How does a helical binder grip a patch of loops, strands and helix where polar side chains and backbone groups mingle with aromatic rings? Any polar group it covers gives up water and needs something in return. This is the problem that a CHRD domain-containing protein from Janibacter poses for an 87-residue minibinder.

Target sequence: MRRATFVTAALAGAGVLAGASTAYATLAPRMHELAPDETGVLACHVAWDGAARAPVLDHREGSGCAGFTGASVDGQGRINVTHTYDPVVAIIVTPDEAAAGRGLTAGASGGSARTMLTVTDARVGRRLYLHTEGDADRVGSGSGWWLVITNDAR

Starting binder: MTPKEKILKNLKKAAKGDVSEKEIKKLGKAIMKNLKKMAKEAKEEGDEDAQDMLELFYDKLEEIYKKGGSKEEYRKIFKSIKFALEQ

In silico complex, binder last:
Amino acid sequence: MRRATFVTAALAGAGVLAGASTAYATLAPRMHELAPDETGVLACHVAWDGAARAPVLDHREGSGCAGFTGASVDGQGRINVTHTYDPVVAIIVTPDEAAAGRGLTAGASGGSARTMLTVTDARVGRRLYLHTEGDADRVGSGSGWWLVITNDAR
Amino acid sequence: MTPKEKILKNLKKAAKGDVSEKEIKKLGKAIMKNLKKMAKEAKEEGDEDAQDMLELFYDKLEEIYKKGGSKEEYRKIFKSIKFALEQ
């Protein structure tokens, strides 16, 4: 099955590149195909839906979160993000402006086809258990995290 | 029965629609007892994450118990505990 368009999740945040007829968006179906030994990179903004008390993949028009397939809260109170990389070699997670302003950090770990985010309230040094309503409400709508993952080039 | 199995059994009882305020409080106390046992077991095994989560559940449930919380308050925390233990 062909992947979505060649625009990465990082470009979803810019949004402005979608639909542009300019050269960088348009003339090749892929700007760069990875050689067999090159590391691939996926990126996604994982947003918190405060009303649902759940994470969502923040898709933008024609871009964003390509290679990511879902997000949910698991039984250990973490954000569980599924994706196509197996295994994941490196993970970078960064709070967005709203999460950072609320003092919310995240640590990440990964396994076969998924990455788990453990959210900490850095102002009090306490891990949040997002399957409880109080801790889910502490996160609040508008908070989110940028997640960048790499694979083994095989 | 293990403490985990006792908690799950009590959660099933608490989910029935005809459970009284008195009975749900009694079930909550029984669940607290077994949560404390599980947290002690997690501590002895060096599983700090499990210990921390189980102690959080115990503390939230104890707060509801001490203030004389409603059935709704009990059921909200029971839902979270059930979800955690069924993973």
């Amino acid at each position: 099955m062909r992947r979505a368009t060649f625009v990465t999740a990082a470009l979803a945040g810019a949004g402005v590149l979608a639909g542009a007829s300019t050269a960088y968006a348009t003339l090749a179906p892929r700007m760069h195909e990875l050689a067999p030994d090159e590391t691939g990179v996926l990126a996604c903004h994982v947003a918190w839906d405060g009303a649902a008390r759940a994470p969502v993949l923040d898709h933008r028009e024609g871009s964003g979160c390509a290679g990511f397939t879902g997000a949910s809260v698991d039984g250990q109170g973490r954000i569980n993000v599924t994706h196509t990389y197996d295994p994941v070699v490196a993970i970078i997670v960064t709070p967005d402006e709203a999460a950072a302003g609320r003092g919310l950090t995240a640590g990440a770990s990964g396994g076969s086809a998924r990455t788990m985010l453990t959210v900490t309230d850095a102002r009090v040094g306490r891990r949040l258990y997002l399957h409880t309503e109080g801790d889910a409400d502490r996160v609040g709508s508008g908070s989110g995290w940028w997640l960048v993952i790499t694979n083994d080039a095989r | 029965m293990t403490p985990k199995e006792k908690i799950l059994k009590n959660l099933k009882k608490a989910a029935k629609g005809d459970v009284s305020e008195k009975e749900i409080k009694k079930l909550g106390k029984a669940i607290m007892k077994n949560l404390k046992k599980m947290a002690k077991e997690a501590k002895e095994e060096g599983d700090e994450d499990a210990q921390d989560m189980l102690e959080l559940f115990y503390d939230k449930l104890e707060e509801i118990y001490k203030k004389g919380g409603s059935k709704e308050e009990y059921r909200k925390i029971f839902k979270s505990i059930k979800f955690a233990l069924e993973q």

Every structure and binding outcome here is computed, and none is measured. Each round edits the incumbent, the best design so far, and is judged against it. All edits are to the binder, and the target's residues are marked as such.

Round 1. Phe83, in helix 4, rests against target Val73, Asp74, Gly75 and His131, and the terminal Gln87 against target Gly75. True or false: the p.Phe83Tyr + p.Gln87Asn variant and the starting design bind about equally?

Prediction: False; the variant binds worse, and the start remains the incumbent. No reliable complex emerges, and the effects of the added hydroxyl and the shortened amide cannot be separated here.

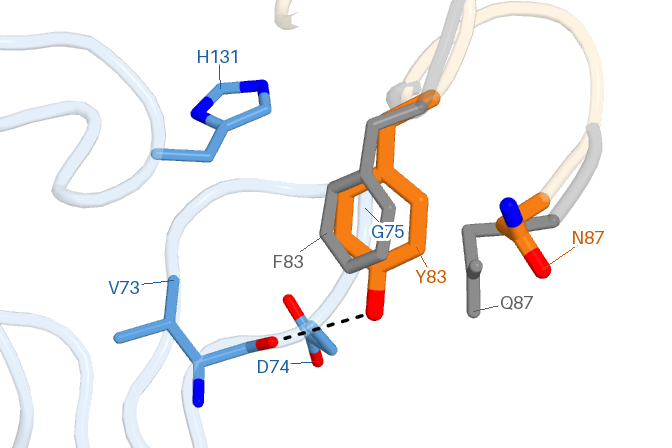
The p.Phe83Tyr + p.Gln87Asn edits with target Val73, Asp74, Gly75 and His131; close-ups show old side chains in gray, new ones in orange and target residues in blue. Throughout, dashed lines are the polar contacts of just the one model drawn; the text goes by what most predictions agree on, which may be fewer bonds.

Round 2. Ala50, in helix 3, has no steady contact with the target. Is p.Ala50Asn an upgrade?

Prediction: Yes, an upgrade, and it is carried forward. Asn50 hydrogen-bonds to target Gln76, so the gain probably comes from an amide reaching a polar partner that a methyl group cannot engage.

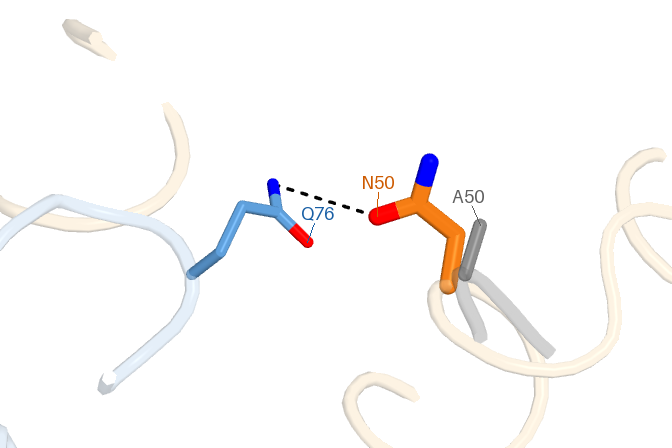
The p.Ala50Asn edit with target Gln76.

Round 3. Leu56, in helix 3, lies against target Tyr129. Compared with the incumbent, does p.Leu56His improve binding?

Prediction: Yes, binding improves, and the edit is kept. His56 still meets target Tyr129 and also touches and hydrogen-bonds to target Thr132. A ring that can both pack and bond seems to outweigh two losses: the salt bridge from Asp49 to target Arg127, and the hold of Asp52 on target Tyr129.

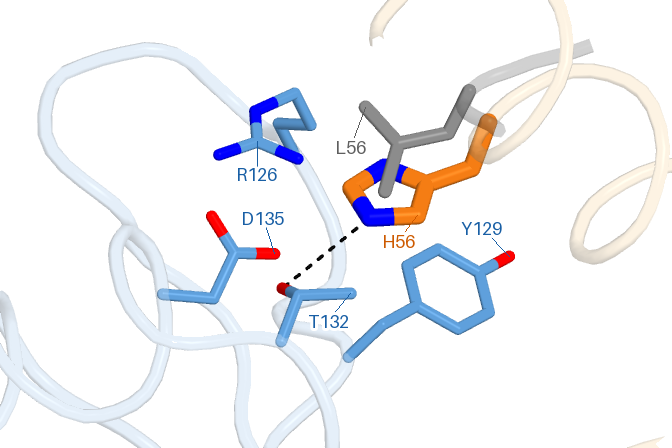
The p.Leu56His edit with target Arg126, Tyr129, Thr132 and Asp135.

Round 4. Ser80, in helix 4, hydrogen-bonds to the backbone of target His131 and touches target Thr132, while Gln87 meets target Gly75. What is the verdict on p.Ser80Ala + p.Gln87Arg?

Prediction: Unfavorable, with far weaker binding. The binder has no dependable placement. Losing the serine hydroxyl is a plausible cause, though the new arginine may contribute.

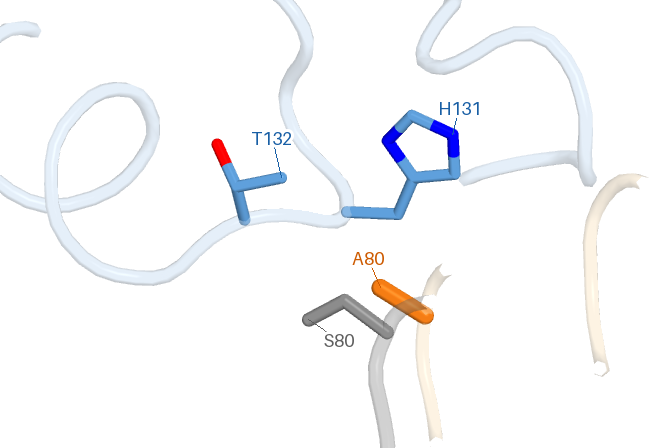
The p.Ser80Ala edit with target His131 and Thr132.

Round 5. In helix 3, Asp49 grazes target Gln76 and Arg127, and Asn50 hydrogen-bonds to that glutamine. Is p.Asp49Gly + p.Asn50His favorable or unfavorable?

Prediction: Strongly unfavorable. The bound arrangement is uncertain. Glycine may loosen the helix, and histidine may fail to reproduce the amide's bond, but neither edit is tested alone.

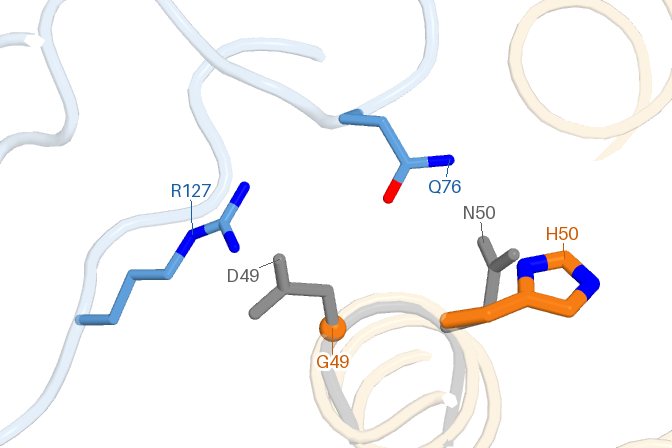
The p.Asp49Gly + p.Asn50His variant overlaid on the incumbent's pose, with target Gln76 and Arg127.

Round 6. Phe83 now covers target Asp74, Gly75 and His131, and its neighbor Ala84 brushes the last two. True or false: p.Phe83Met + p.Ala84Ser leaves binding about the same?

Prediction: False; the variant binds far worse. Met83 keeps the same partners, and Ser84 hydrogen-bonds to target His131 and the backbone of target Gly75. Among other shifts, Asp52 regains target Tyr129, while Asn50 loses its bond to target Gln76. These contacts do not readily explain so large a drop.

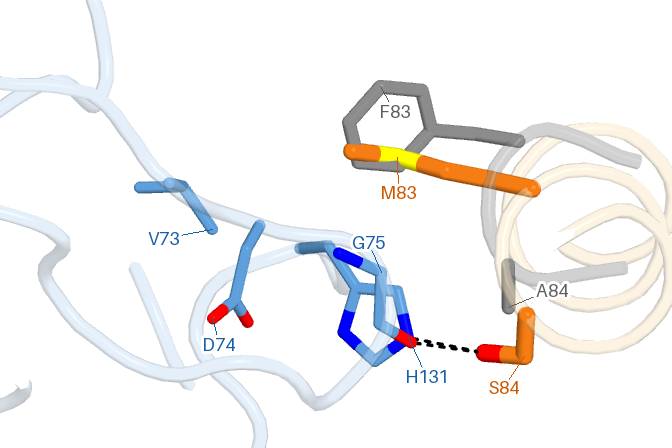
The p.Phe83Met + p.Ala84Ser edits with target Val73, Asp74, Gly75 and His131.

Round 7. Ser80 sits against target Thr132, bonded to the backbone of target His131. Is p.Ser80Asp an upgrade?

Prediction: No, a large downgrade, with no trustworthy complex. Charged aspartate cannot donate a hydrogen bond as serine can, and it may be repelled by nearby target Glu133.

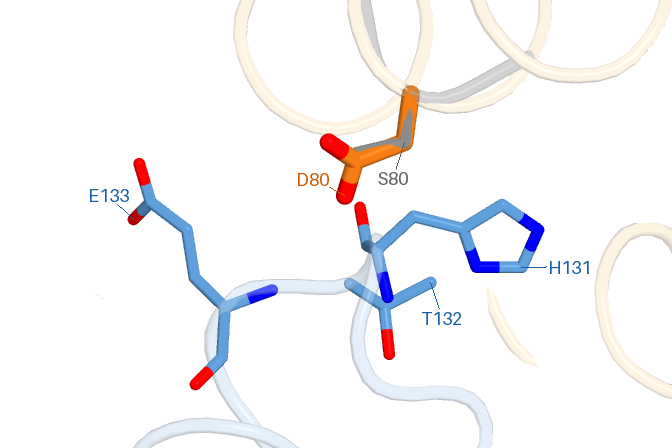
The p.Ser80Asp variant overlaid on the incumbent's pose, with target His131, Thr132 and Glu133.

Round 8. Met53, in helix 3, contacts target Gln76, Tyr129 and His131, with a backbone hydrogen bond to the tyrosine. Gln87 touches target Gly75. Does p.Met53Leu + p.Gln87Asn improve on the incumbent's binding?

Prediction: Yes, binding improves, and both edits are kept. Leu53 nestles against target Gln76 and Tyr129, Asn87 only skims target Gly75, and Phe57 and Ser80 lose touch with target Thr132. The sparser contacts do not explain the gain. Leucine may cost less to immobilize than flexible methionine, but neither edit can be credited alone.

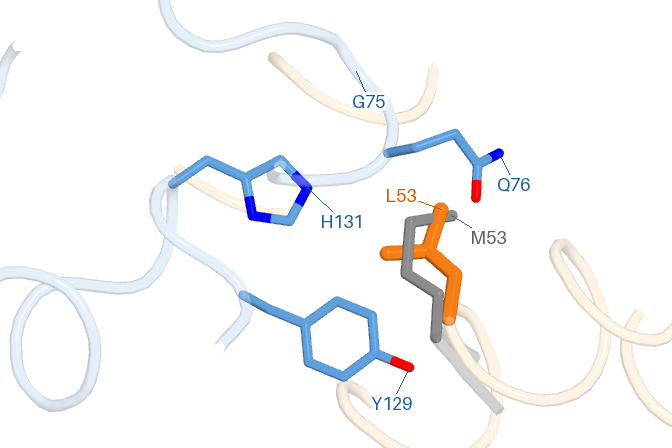
The p.Met53Leu edit with target Gly75, Gln76, Tyr129 and His131.

Round 9. Leu53 leans on target Gln76 and Tyr129. Is p.Leu53Ile favorable or unfavorable?

Prediction: Strongly unfavorable, and the binder cannot be placed reliably. The two residues are isomers, which points to shape: isoleucine branches next to the backbone and may fit poorly between helix and target.

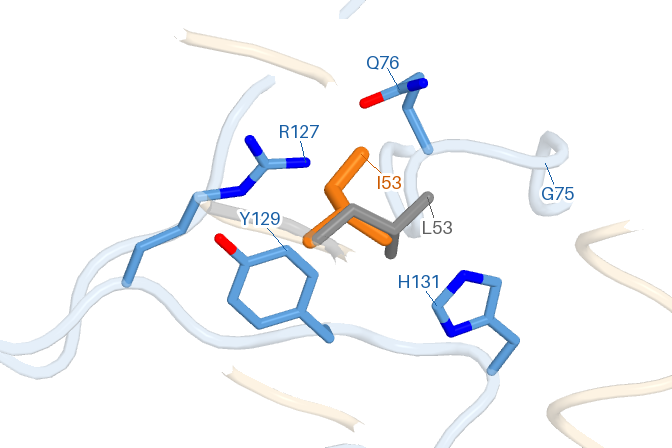
The p.Leu53Ile variant overlaid on the incumbent's pose, with target Gly75, Gln76, Arg127, Tyr129 and His131.

Round 10. In this incumbent, Phe83 meets target Val73, Asp74 and His131. True or false: the p.Phe83Tyr variant binds about as well?

Prediction: False; it binds worse. Tyr83 keeps target His131 and hydrogen-bonds to the backbone of target Val73, but no longer packs against that valine or target Asp74. The new bond apparently fails to repay the lost packing, suggesting that tyrosine also contributes to the result of round 1.

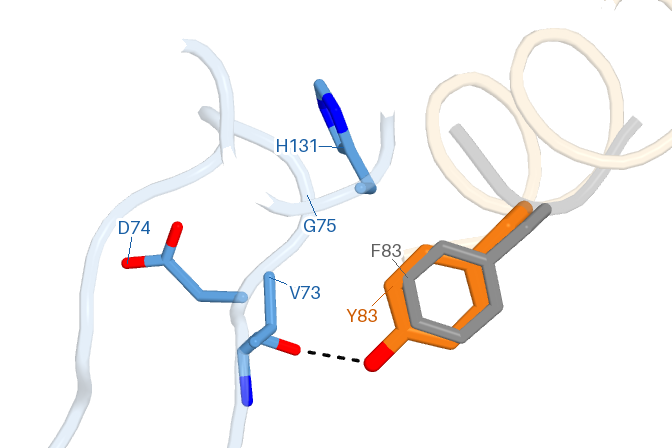
The p.Phe83Tyr edit with target Val73, Asp74, Gly75 and His131.

Round 11. Phe57, in helix 3, presses against target His131, whose backbone bonds to Ser80. What is the verdict on p.Phe57Ile + p.Ser80Asp?

Prediction: Unfavorable, with far weaker binding and no well-defined complex. Asp80 is damaging by itself in round 7, so this says little about isoleucine at position 57.

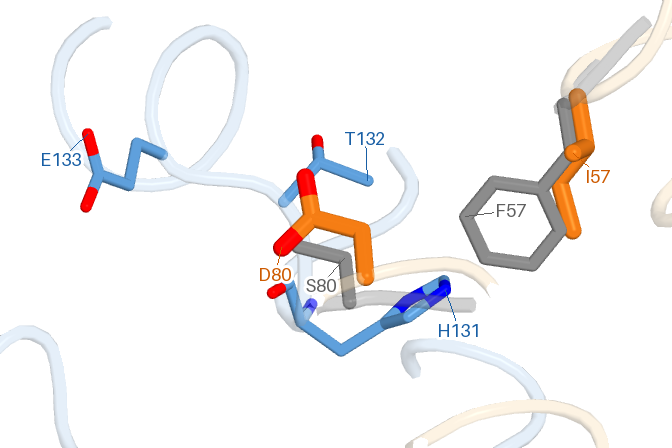
The p.Phe57Ile + p.Ser80Asp edits with target His131, Thr132 and Glu133.

Round 12. Ser80 bonds to the backbone of target His131, and Phe83 contacts target Val73, Asp74 and His131. Is p.Ser80Met + p.Phe83Leu an upgrade?

Prediction: No, a large downgrade. No convincing pose appears. Helix 4 loses both a hydroxyl and an aromatic ring, and either loss could be responsible.

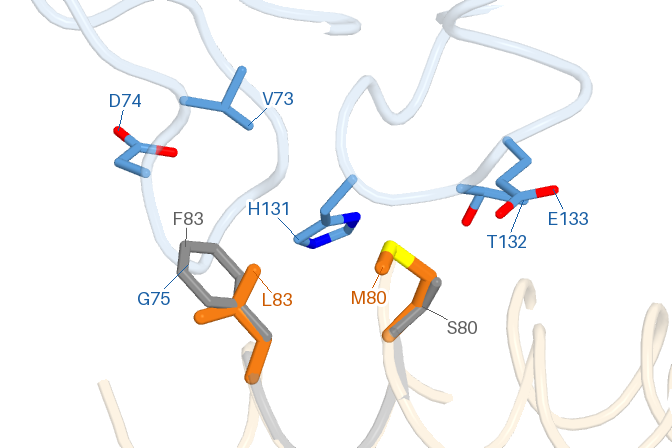
The p.Ser80Met + p.Phe83Leu variant overlaid on the incumbent's pose, with target Val73, Asp74, Gly75, His131, Thr132 and Glu133.

Round 13. Lys60, in helix 3, makes only glancing contact with target Thr132 and Asp135. Does p.Lys60Met improve binding over the incumbent?

Prediction: Yes, binding improves, and the edit is carried forward. Met60 settles against target Thr132 and Ser80 regains contact there, while His56 loses both its bond and its packing with that threonine. An uncharged chain may suit the threonine's methyl group better than lysine does.

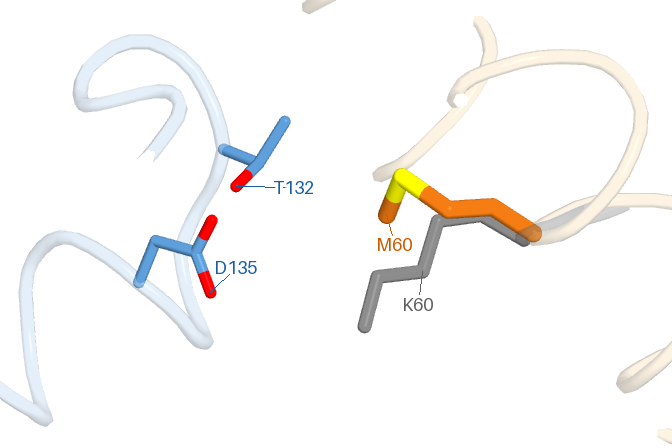
The p.Lys60Met edit with target Thr132 and Asp135.

Round 14. The binder's Lys76, in helix 4, lies against target Glu133 in a salt bridge, and Phe83 covers target Val73, Asp74, Gly75 and His131. What is the verdict on p.Lys76Phe + p.Phe83His?

Prediction: Unfavorable, with far weaker binding. The complex is unresolved. The cause could be the missing charge pair, the smaller and more polar ring at position 83, or both.

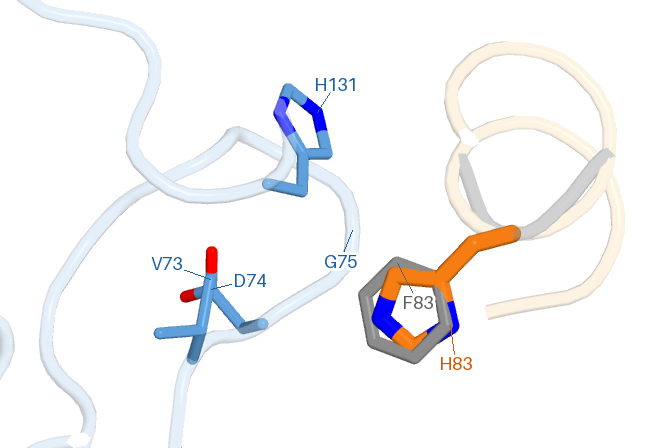
The p.Phe83His edit overlaid on the incumbent's pose, with target Val73, Asp74, Gly75 and His131.

Round 15. Ala84, in helix 4, lightly touches target Gly75 and His131. Is p.Ala84Tyr favorable or unfavorable?

Prediction: Strongly unfavorable, without a credible bound structure. There is probably too little room for a large ring so close to the target's loops.

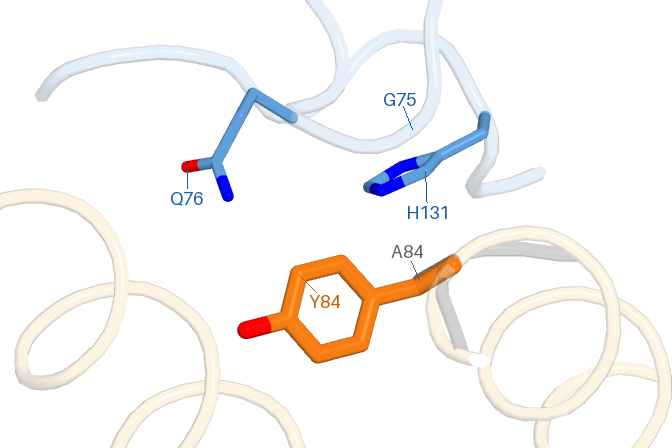
The p.Ala84Tyr variant overlaid on the incumbent's pose, with target Gly75, Gln76 and His131.

Round 16. Leu53 still rests on target Gln76 and Tyr129. True or false: the p.Leu53Phe variant and the incumbent bind about equally?

Prediction: False; the variant binds far worse and has no clear placement. A rigid ring is probably too bulky here. Together with the isoleucine result, this suggests that being hydrophobic is not enough.

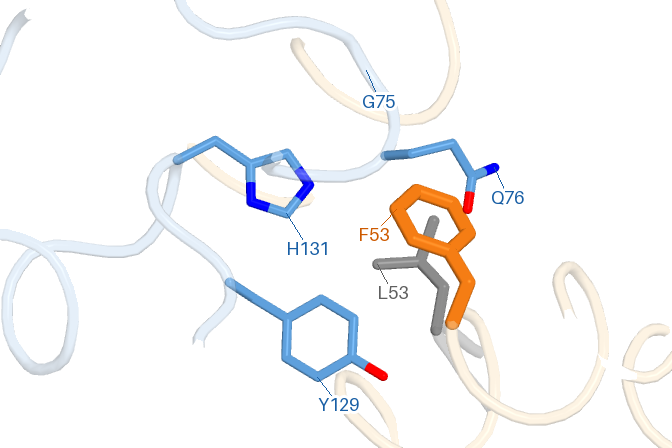
The p.Leu53Phe variant overlaid on the incumbent's pose, with target Gly75, Gln76, Tyr129 and His131.

Round 17. Ser80 bonds to the backbone of target His131 and touches target Thr132. Is p.Ser80Gly an upgrade?

Prediction: No, a large downgrade. Gly80 merely brushes target His131, although Phe57 picks up contact with target Thr132. The missing hydrogen bond is the likely cause, perhaps compounded by a more flexible helix.

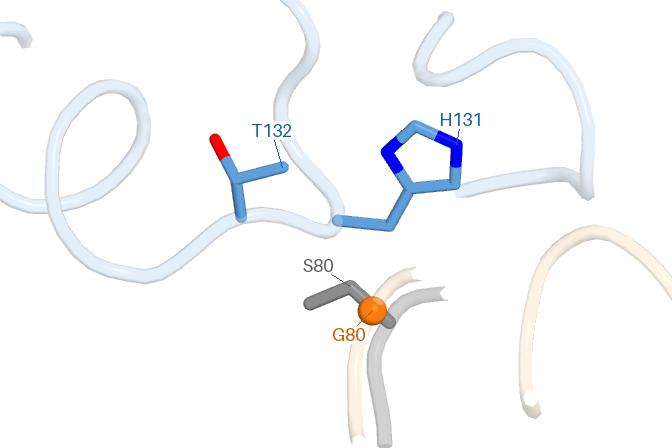
The p.Ser80Gly edit with target His131 and Thr132.

The best design overall is the incumbent from round 13, carrying p.Ala50Asn + p.Met53Leu + p.Leu56His + p.Lys60Met + p.Gln87Asn. It is predicted to bind far better than the start, and its interface is modelled with confidence.

Final binder: MTPKEKILKNLKKAAKGDVSEKEIKKLGKAIMKNLKKMAKEAKEEGDEDNQDLLEHFYDMLEEIYKKGGSKEEYRKIFKSIKFALEN

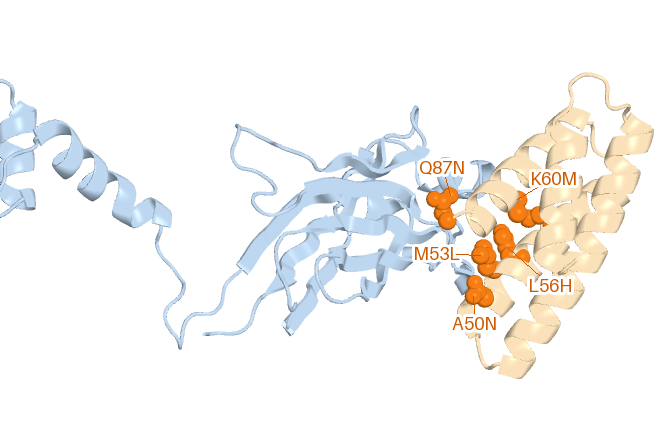
The whole final complex, with the target in pale blue, the binder in pale orange and the side chains that differ from the start as orange spheres.

The predictions favor a two-helix face that combines closely fitted nonpolar side chains with well-placed polar ones. On helix 3, that means an amide at position 50 for target Gln76, leucine at 53 against target Gln76 and Tyr129, histidine at 56 against the same tyrosine, and methionine at 60 on target Thr132. On helix 4, they favor serine at 80 for the backbone of target His131, and phenylalanine at 83 across target Val73, Asp74, Gly75 and His131. Lys76 supplies a positive charge for target Glu133, though its value is never tested alone.

They argue against isoleucine or phenylalanine at 53, aspartate or glycine at 80, and tyrosine at 83 or 84. Other replacements at 50, 80 and 83 also fare badly, but only in combined edits. Above all, the predictions favor an added hydrogen bond where it preserves the fit of the side chains that anchor the interface.